Computed trials of an antibody Fv against the UPF0235 protein ENL64_08890

Target, UPF0235 protein ENL64_08890 from an Anaerolineae bacterium: MKTLNWVGEDAFPVWVKPRAGRDQVIGLREGALHVALKSPPVEGRANEALLRFLAEVLEVRPGQVALVSGERSRHKVVRISGLAPEELRRRLEAVLRQVGGGEERHV
Starting antibody, heavy-chain and light-chain variable domains: VH: QVQLVESGGGVVQPGRSLRLSCAASGFTFDEYGMHWVRQTTGKGLEWVAIISYGGSVQYYADSVKGRLTISRDNSKNTLYLQMNSLRVEDTALYYCARQGYDPERTLIGMDIWGQGTMVTVSS VL: DIQMTQSPSTLSASVGDRVTITCRASQSIGDDLAWYQQKPGKAPNLLIYKASSLQSGVPSRFSGSGSGTEFTLTISSLQPDDFATYYCQQLYRGFTFGQGTRVEIK

In silico complex, binder last:
């Protein structure tokens, strides 16, 4: 059974697929949220696009999403502030349900 | 003061296209997710689609996937529904609606609705 | 898909009556349920969110209860303004509405 490898109660790993046709949540990949982004893998732009996209996915404000690690890596850790841990979990579960057991791609 | 106004409805033949618009005023449009909901006498209210406040995330009801496309232009405070390959069963009053949030940012349902725009698909 | 079934479909009542409307989900949705009121020719209005929380501006005679699969909307003393159609909606997976309950004057 696939599960997200939470970092504490408010952060989780993200695996970024750059240069995609559109921004979207693909599903889970090796315990990380698998996210496709249109942005090229230029460090500042890709990170900004990821954080804005995740804010919209989770229905939080952009300032509530912070990059914890992985500034120059497609394997990142993201923290969400201003939500109770249980509510954050509910929202991520809802996102994954909407993806319908999302397709996991080889890398 | 908070208002949503739909437009673009009309009578069309099956297989044709329409684009609905929803003009928003009285609130900060780019802070809210937005929905389209349609209504018929036979089926009541039917959710169609949601778009995130920035426009990057969209979800659709299974019945409309691949034919209807939700979009928004935050610089014009306008929500859109592009309707392609229209069918008789798409005949309905189409509402736009704002996603509501409580002070703790929990999703609470649709707190502001427009008056609706009528789409009739008939041969 | 999560189906939402309301009962009754139509309810006849008099001013002052206590009215109860039931909504059942085909699977557990926790408390991710909203209630709406719709008057003829008008858009729906949000009444209740998270199963039991009253939306701002909604009279206190409205209340909601339930969790999981069974939910109720109660109007403690029906007023003339309350003759309308009521819809429940789940927000757990998608945004499915119930079929509606029309409350009519007896």
């Amino acid at each position: 059974m696939k599960t997200l490898n939470w970092v504490g109660e408010d952060a989780f790993p993200v695996w970024v697929k750059p240069r995609a046709g559109r921004d979207q949540v693909i599903g889970l990949r090796e315990g990380a949220l698998h996210v496709a982004l249109k942005s090229p893998p230029v460090e500042g732009r890709a990170n900004e696009a990821l954080l804005r996209f995740l804010a919209e996915v989770l229905e939080v404000r952009p300032g509530q999403v912070a990059l914890v690690s992985g500034e120059r890596s497609r394997h990142k850790v993201v923290r969400i502030s201003g939500l109770a841990p249980e509510e954050l979990r509910r929202r991520l579960e809802a996102v994954l349900r909407q993806v319908g057991g999302g397709e996991e791609r080889h890398v | 003061q908070v208002q949503l106004v739909e437009s673009g409805g009309g009578v069309v033949q099956p297989g044709r296209s329409l684009r609905l618009s929803c003009a928003a005023s009285g609130f900060t449009f780019d802070e809210y997710g937005m929905h389209w909901v349609r209504q018929t006498t036979g089926k009541g209210l039917e959710w169609v689609a949601i778009i995130s406040y920035g426009g990057s995330v969209q979800y659709y009801a299974d019945s409309v996937k691949g034919r209807l496309t939700i979009s928004r232009d935050n610089s014009k405070n306008t929500l859109y529904l592009q309707m392609n390959s229209l069918r008789v069963e798409d005949t309905a009053l189409y509402y736009c609606a704002r996603q509501g949030y409580d002070p703790e940012r929990t999703l609470i349902g649709m707190d502001i609705w427009g008056q609706g725009t009528m789409v009739t698909v008939s041969s | 898909d999560i189906q939402m079934t309301q009962s009754p479909s139509t309810l006849s009542a008099s001013v002052g009556d206590r009215v109860t409307i039931t909504c059942r989900a085909s699977q557990s949705i926790g408390d991710d349920l909203a209630w709406y009121q719709q008057k003829p020719g008008k858009a729906p209005n949000l009444l209740i969110y998270k199963a039991s929380s009253l939306q701002s501006g909604v009279p206190s005679r409205f209340s909601g209860s339930g969790s999981g699969t069974e939910f109720t909307l109660t109007i403690s003393s029906l007023q003339p303004d309350d003759f309308a159609t009521y819809y429940c909606q789940q927000l757990y997976r998608g945004f499915t509405f119930g079929q509606g309950t029309r409350v009519e004057i007896k």

The antibody sits on a target surface built mostly from helices, with loop residues E59, V60, R61 and E103 at its edges. The site is rich in charge. Arginines R52, R61, R90, R91 and R97 lie around the acidic E56, E59 and E87, while F53 and V57 offer small greasy patches. In the starting model, heavy-chain CDR-H2 gathers around the target's E56, CDR-H3 reaches the target's E59 and R91, and the light chain faces the target's R90 and R97. Residues are numbered sequentially along each chain.

Structures and outcomes alike are computed, not measured: each verdict on binding reflects how well a structure prediction model rated the modelled interface. Whether any of these antibodies really binds is unknown. Each mutant below is built on the best design so far and compared with it.

1. The first mutant carries the light-chain edit R93K, in CDR-L3. It is predicted to strengthen binding, and it becomes the best design so far. Before the edit, light-chain R93 lies against the target's R97; afterwards light-chain K93 does the same. Both side chains are long and positively charged, so the edit does not remove the awkward pairing of like charges. The antibody also shifts in its modelled position, but the listed contacts do not explain the gain.

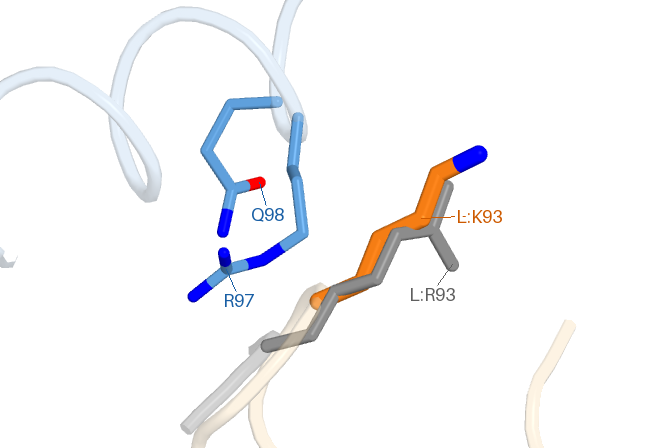
Light-chain R93K beside the target's R97 and Q98, with the old side chain in gray, the new one in orange and the target's residues in blue. Here and below, any dashes link polar atoms that lie close in one sampled model; the text follows the consensus of the predictions, so the two can differ.

2. Next comes the light-chain edit Y92V, also in CDR-L3. This mutant is predicted to be badly damaged, so Y92 stays. In the best design so far, light-chain Y92 rests against the target's R97 and its backbone hydrogen-bonds to that same arginine. With valine, the model cannot settle on a dependable placement of the antibody, so there are no new contacts to read. A likely reason is size: valine is much smaller than tyrosine and has no aromatic ring to cover the long arginine side chain.

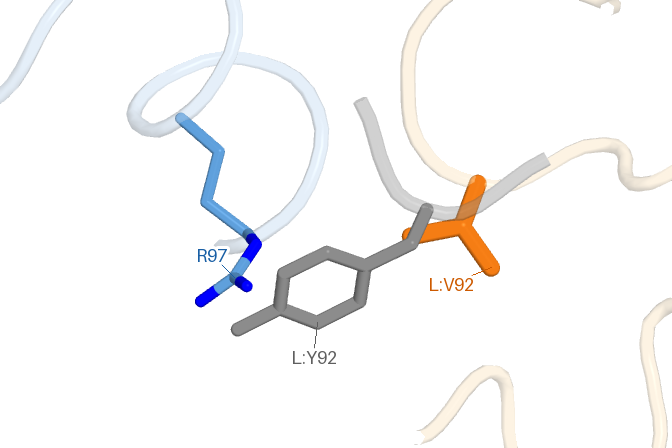
Light-chain Y92V beside the target's R97.

3. The heavy-chain edit S56R changes CDR-H2 where it meets the target's E56. Predicted binding is stronger, and the edit is carried forward. Heavy-chain S56 hydrogen-bonds to the target's E56 through both its backbone and its side chain. Heavy-chain R56 keeps the backbone bond, adds a salt bridge to E56, and lies against the target's R52, F53 and E56. Opposite charges probably account for much of the benefit, even though the new arginine also sits close to the like-charged R52. On the other side of the interface, light-chain K93 loses its contact with the target's R97.

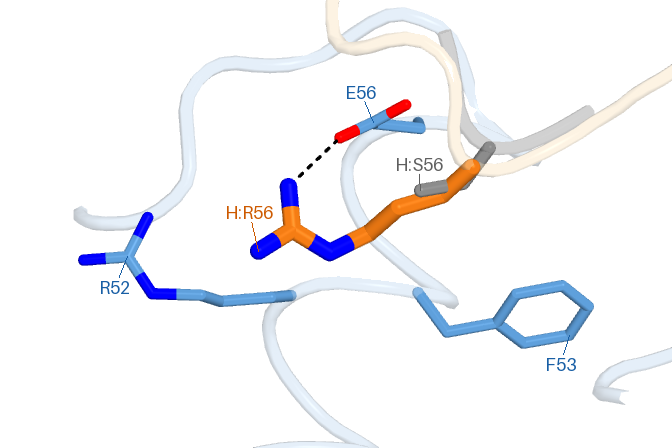
Heavy-chain S56R beside the target's R52, F53 and E56.

4. In this mutant the heavy-chain edit is G54H, in the same CDR-H2 loop. It falls far behind the best design so far in the prediction, and glycine is kept. Heavy-chain G54 has no side chain; what it contributes is a backbone hydrogen bond to the target's E56. Once histidine is there, the model finds no reliable way to dock the antibody. The loop probably runs too close to the target to accommodate a ring at this position.

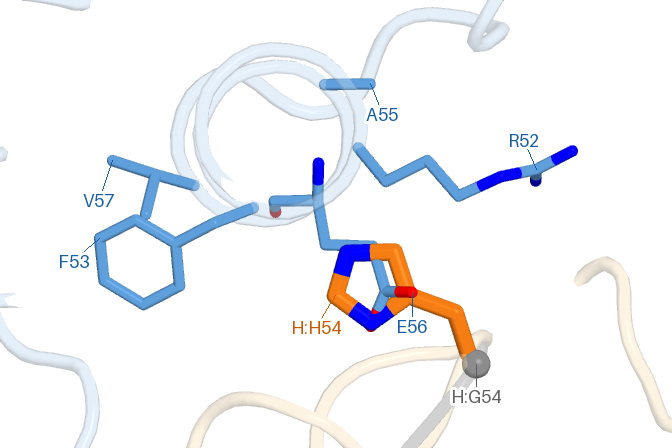
Heavy-chain G54H, laid onto the earlier design's pose, beside the target's R52, F53, A55, E56 and V57.

5. The heavy-chain edit Y53K, one residue earlier in CDR-H2, is predicted to weaken binding severely. The best design so far is unchanged. Heavy-chain Y53 lies against the target's E56, and its side chain hydrogen-bonds to the backbone of the target's V60. Lysine could in principle be drawn to the acidic E56, yet the model gives no trustworthy placement for this mutant. The inference is that a flexible charged chain does not replace tyrosine's combination of a broad aromatic face and a polar hydroxyl.

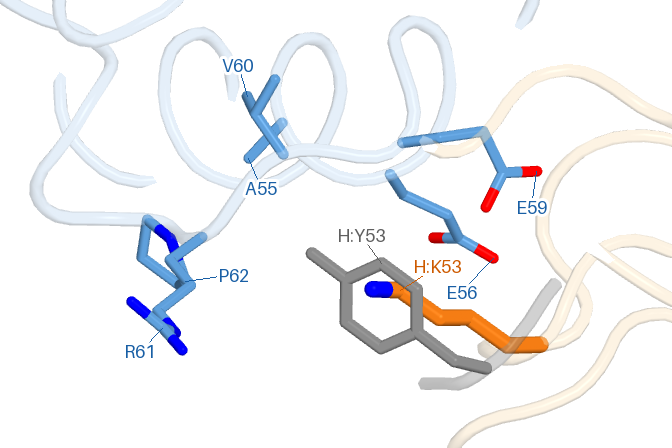
Heavy-chain Y53K beside the target's A55, E56, E59, V60, R61 and P62.

6. Another mutant returns to the glycine with the heavy-chain edit G54D. It is predicted to be highly damaging and is not kept. The residue being replaced still offers only its backbone hydrogen bond to the target's E56, and with aspartate the docked arrangement is no longer predicted with any confidence. Here charge may add to the problem of bulk, since aspartate brings a negative group towards the negative E56.

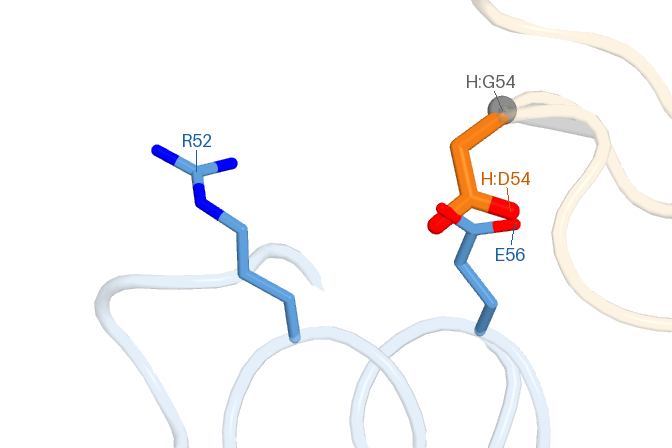
Heavy-chain G54D, laid onto the earlier design's pose, beside the target's R52 and E56.

7. The heavy-chain edit G54L puts an uncharged, greasy side chain at the same position. Predicted binding is again much weaker, and G54 remains in the best design so far. As before, the starting contact is the glycine backbone's hydrogen bond to the target's E56, and the mutant yields no pose that can be relied on. Leucine carries no charge, so repulsion cannot be the whole story at this position. Side-chain bulk, or the loss of glycine's backbone flexibility, fits all three replacements.

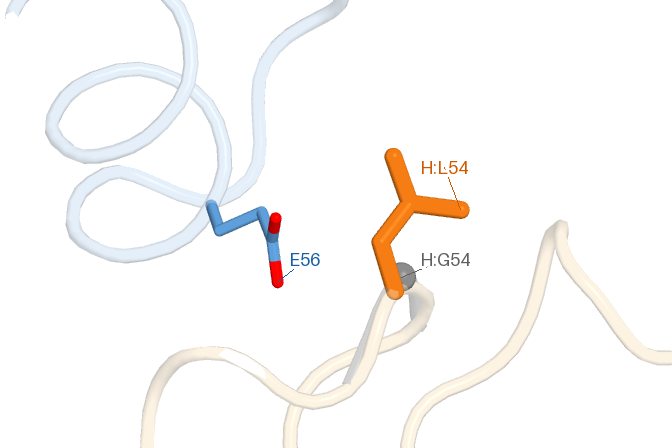
Heavy-chain G54L beside the target's E56.

8. On the light chain, the edit Y92G strips the side chain from a CDR-L3 position already seen. The mutant comes out far behind in the prediction, so tyrosine stays. Light-chain Y92 supplies both a surface against the target's R97 and a backbone hydrogen bond to it. Glycine still has a backbone that could make such a bond, but the model no longer places the antibody convincingly. That suggests the backbone bond is not enough without a sizeable side chain beside it.

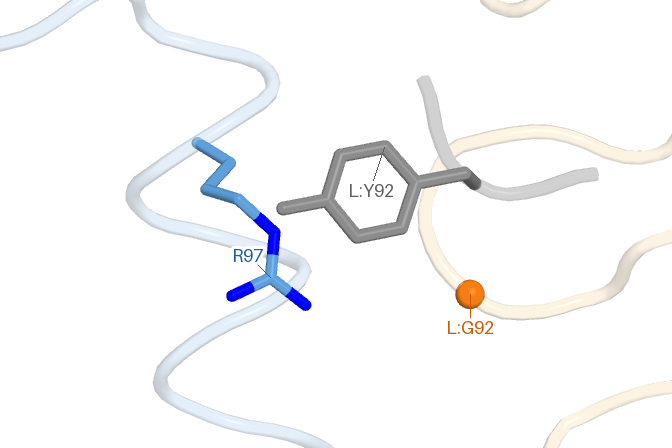
Light-chain Y92G beside the target's R97.

9. The heavy-chain edit Y101F removes a single hydroxyl group from CDR-H3. It is predicted to be advantageous, and phenylalanine is carried forward. Heavy-chain Y101 hydrogen-bonds to the target's E59 and lies against it, whereas F101 makes only marginal contact with the target's E59 and R91. Locally, then, the edit looks like a loss. Elsewhere, heavy-chain Y53 now also lies against the target's E59 and V60, and heavy-chain T106 meets the target's E87. These new contacts may outweigh the lost hydrogen bond, though the model does not prove it.

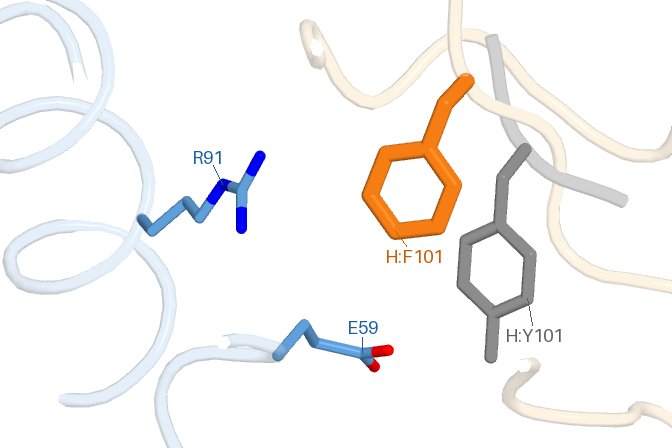
Heavy-chain Y101F beside the target's E59 and R91.

10. Two heavy-chain edits arrive together in the next mutant: Y59A in CDR-H2 and L107Y in CDR-H3. The pair is predicted to weaken binding greatly, and neither edit is kept. Heavy-chain Y59 lies against the target's Q98, while A59 makes only slight contact with the target's E104. Heavy-chain L107 rests against the target's E59 and R91, and its backbone hydrogen-bonds to E87 and R90; Y107 retains only the contact with E59. Heavy-chain F101 gains contact with the target's E59, but T106 loses E87. Lost contacts at both positions probably contribute, but without the single edits the damage cannot be divided between them.

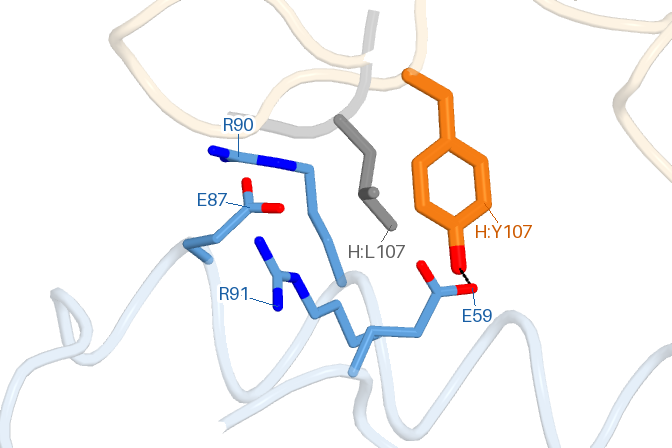
Heavy-chain L107Y beside the target's E59, E87, R90 and R91.

11. This mutant pairs two light-chain edits, D32E in CDR-L1 and F95Y in CDR-L3. Together they come out ahead in the prediction, and both join the best design so far. Light-chain D32 forms a salt bridge with the target's R90 and lies against it, and E32 does both as well. Position 95 has no steady contact with the target before or after the edit. The acid is preserved at position 32, which fits the arginine opposite, but the contacts do not explain the improvement or show which edit is responsible.

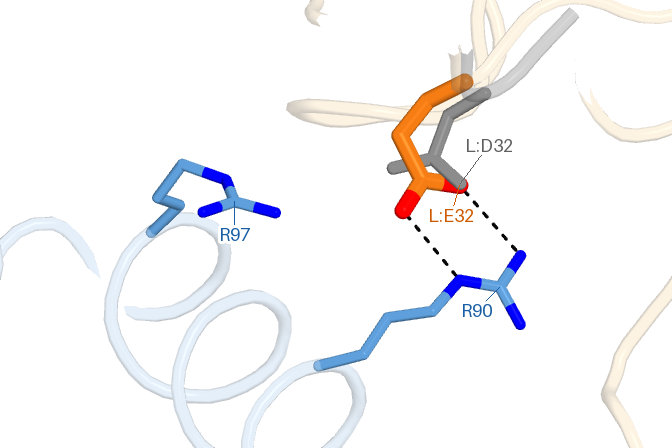
Light-chain D32E beside the target's R90 and R97.

12. The light-chain edit K50D reverses a charge in CDR-L2. It is predicted to be severely damaging, and lysine stays. Light-chain K50 lies against the target's R90 despite their like charges. Aspartate has the opposite charge and might seem the better partner, yet the model finds no dependable pose with it. A plausible reason is length: the short aspartate cannot cover R90 as the longer lysine does.

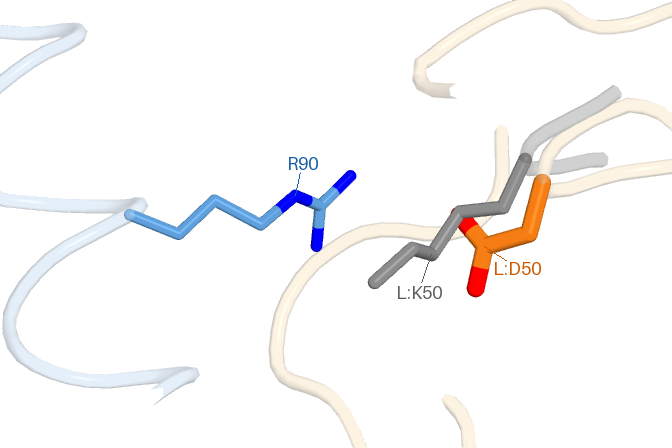
Light-chain K50D, laid onto the earlier design's pose, beside the target's R90.

13. With the light-chain edit Y92L, CDR-L3 gets a larger aliphatic side chain in place of tyrosine. Predicted binding is weaker, though the drop is less drastic than with valine or glycine, and the edit is dropped. Light-chain L92 keeps both listed contacts with the target's R97, the backbone hydrogen bond and the side-chain packing. The contact list therefore does not account for the loss. Leucine's lack of an aromatic ring to set against the arginine is a reasonable suspicion.

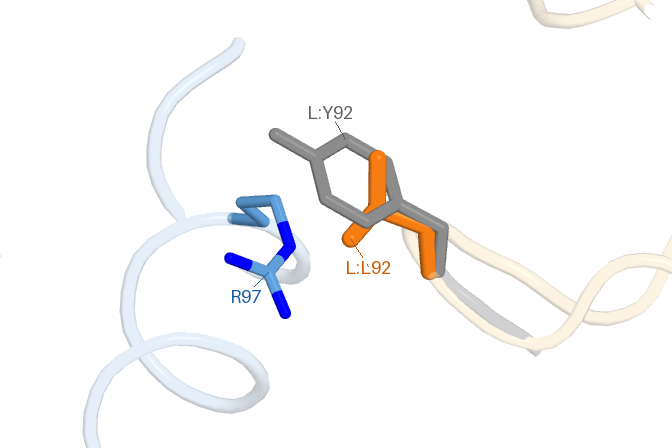
Light-chain Y92L beside the target's R97.

14. The light-chain edit G94L adds a side chain two residues further along CDR-L3. It is predicted to be tolerated, with binding about the same, and the best design so far keeps its glycine. Light-chain G94 has only a glancing contact with the target's Q98, while L94 lies firmly against it. The extra contact brings no predicted benefit, perhaps because a greasy side chain gains little from a polar glutamine.

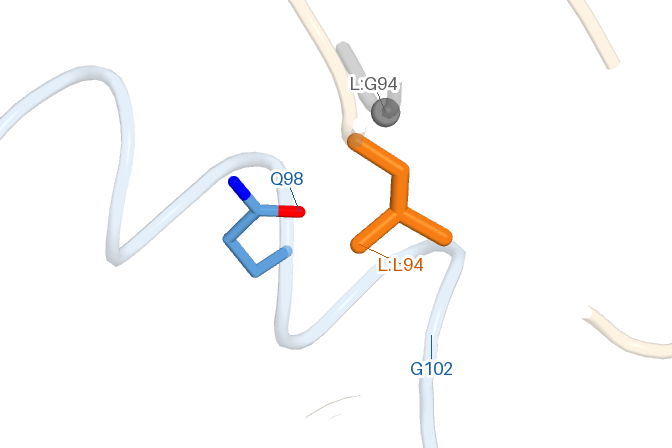
Light-chain G94L beside the target's Q98 and G102.

15. The last mutant carries the heavy-chain edit Y53E. Its predicted binding is far weaker, and tyrosine is retained. By this stage heavy-chain Y53 lies against the target's A55, E56, E59, V60 and R61, and its side chain still hydrogen-bonds to the backbone of V60. Glutamate leaves the model without a credible placement. It lacks the aromatic ring, and its negative charge would sit near the target's E56 and E59, a likely source of repulsion.

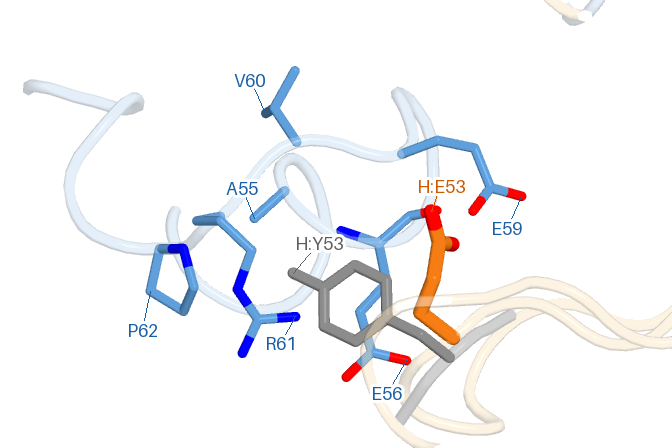
Heavy-chain Y53E, laid onto the earlier design's pose, beside the target's A55, E56, E59, V60, R61 and P62.

The overall best is the mutant from trial 11, which carries heavy-chain S56R and Y101F with light-chain R93K, D32E and F95Y. Its predicted binding is far stronger than that of the starting antibody, and its interface is modelled with confidence.

Final antibody, heavy-chain and light-chain variable domains: VH: QVQLVESGGGVVQPGRSLRLSCAASGFTFDEYGMHWVRQTTGKGLEWVAIISYGGRVQYYADSVKGRLTISRDNSKNTLYLQMNSLRVEDTALYYCARQGFDPERTLIGMDIWGQGTMVTVSS VL: DIQMTQSPSTLSASVGDRVTITCRASQSIGDELAWYQQKPGKAPNLLIYKASSLQSGVPSRFSGSGSGTEFTLTISSLQPDDFATYYCQQLYKGYTFGQGTRVEIK

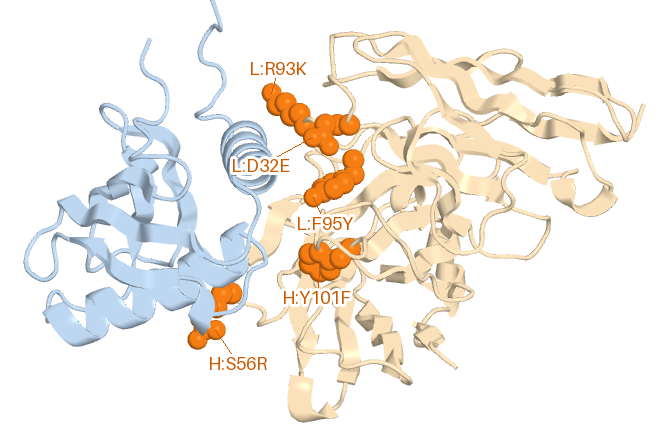
The whole final complex, with the target in pale blue, the antibody in pale orange and the side chains that differ from the start shown as orange spheres.

What this target wants, as far as the predictions go, is a close-fitting CDR-H2 around its E56. They favor a bare glycine at heavy-chain 54, where histidine, aspartate and leucine all fail, and a tyrosine at 53, where neither lysine nor glutamate substitutes. At heavy-chain 56 they favor arginine, which can pair with E56. Heavy-chain S52, G55 and V57 also touch this region, but no edit tests them.

In CDR-H3, phenylalanine is favored over tyrosine at 101. Heavy-chain Y59 and L107 are best left alone, with the caveat that they were changed only together.

Facing the target's arginines, the light chain does best with a large aromatic residue at 92, since valine, glycine and leucine all lose ground there. An acid at 32 suits R90; glutamate appears in the better design, but its gain cannot be separated from that of F95Y. Lysine is favored over aspartate at 50 and over arginine at 93, where the final model also shows it in a salt bridge with the target's E103. Position 94 accepts leucine without any predicted gain.

The broader caution is that matching charges on paper is not enough. The predictions favor an opposite charge where the side chain can also reach and cover its partner, and they count against bulk where the loop lies close to the target.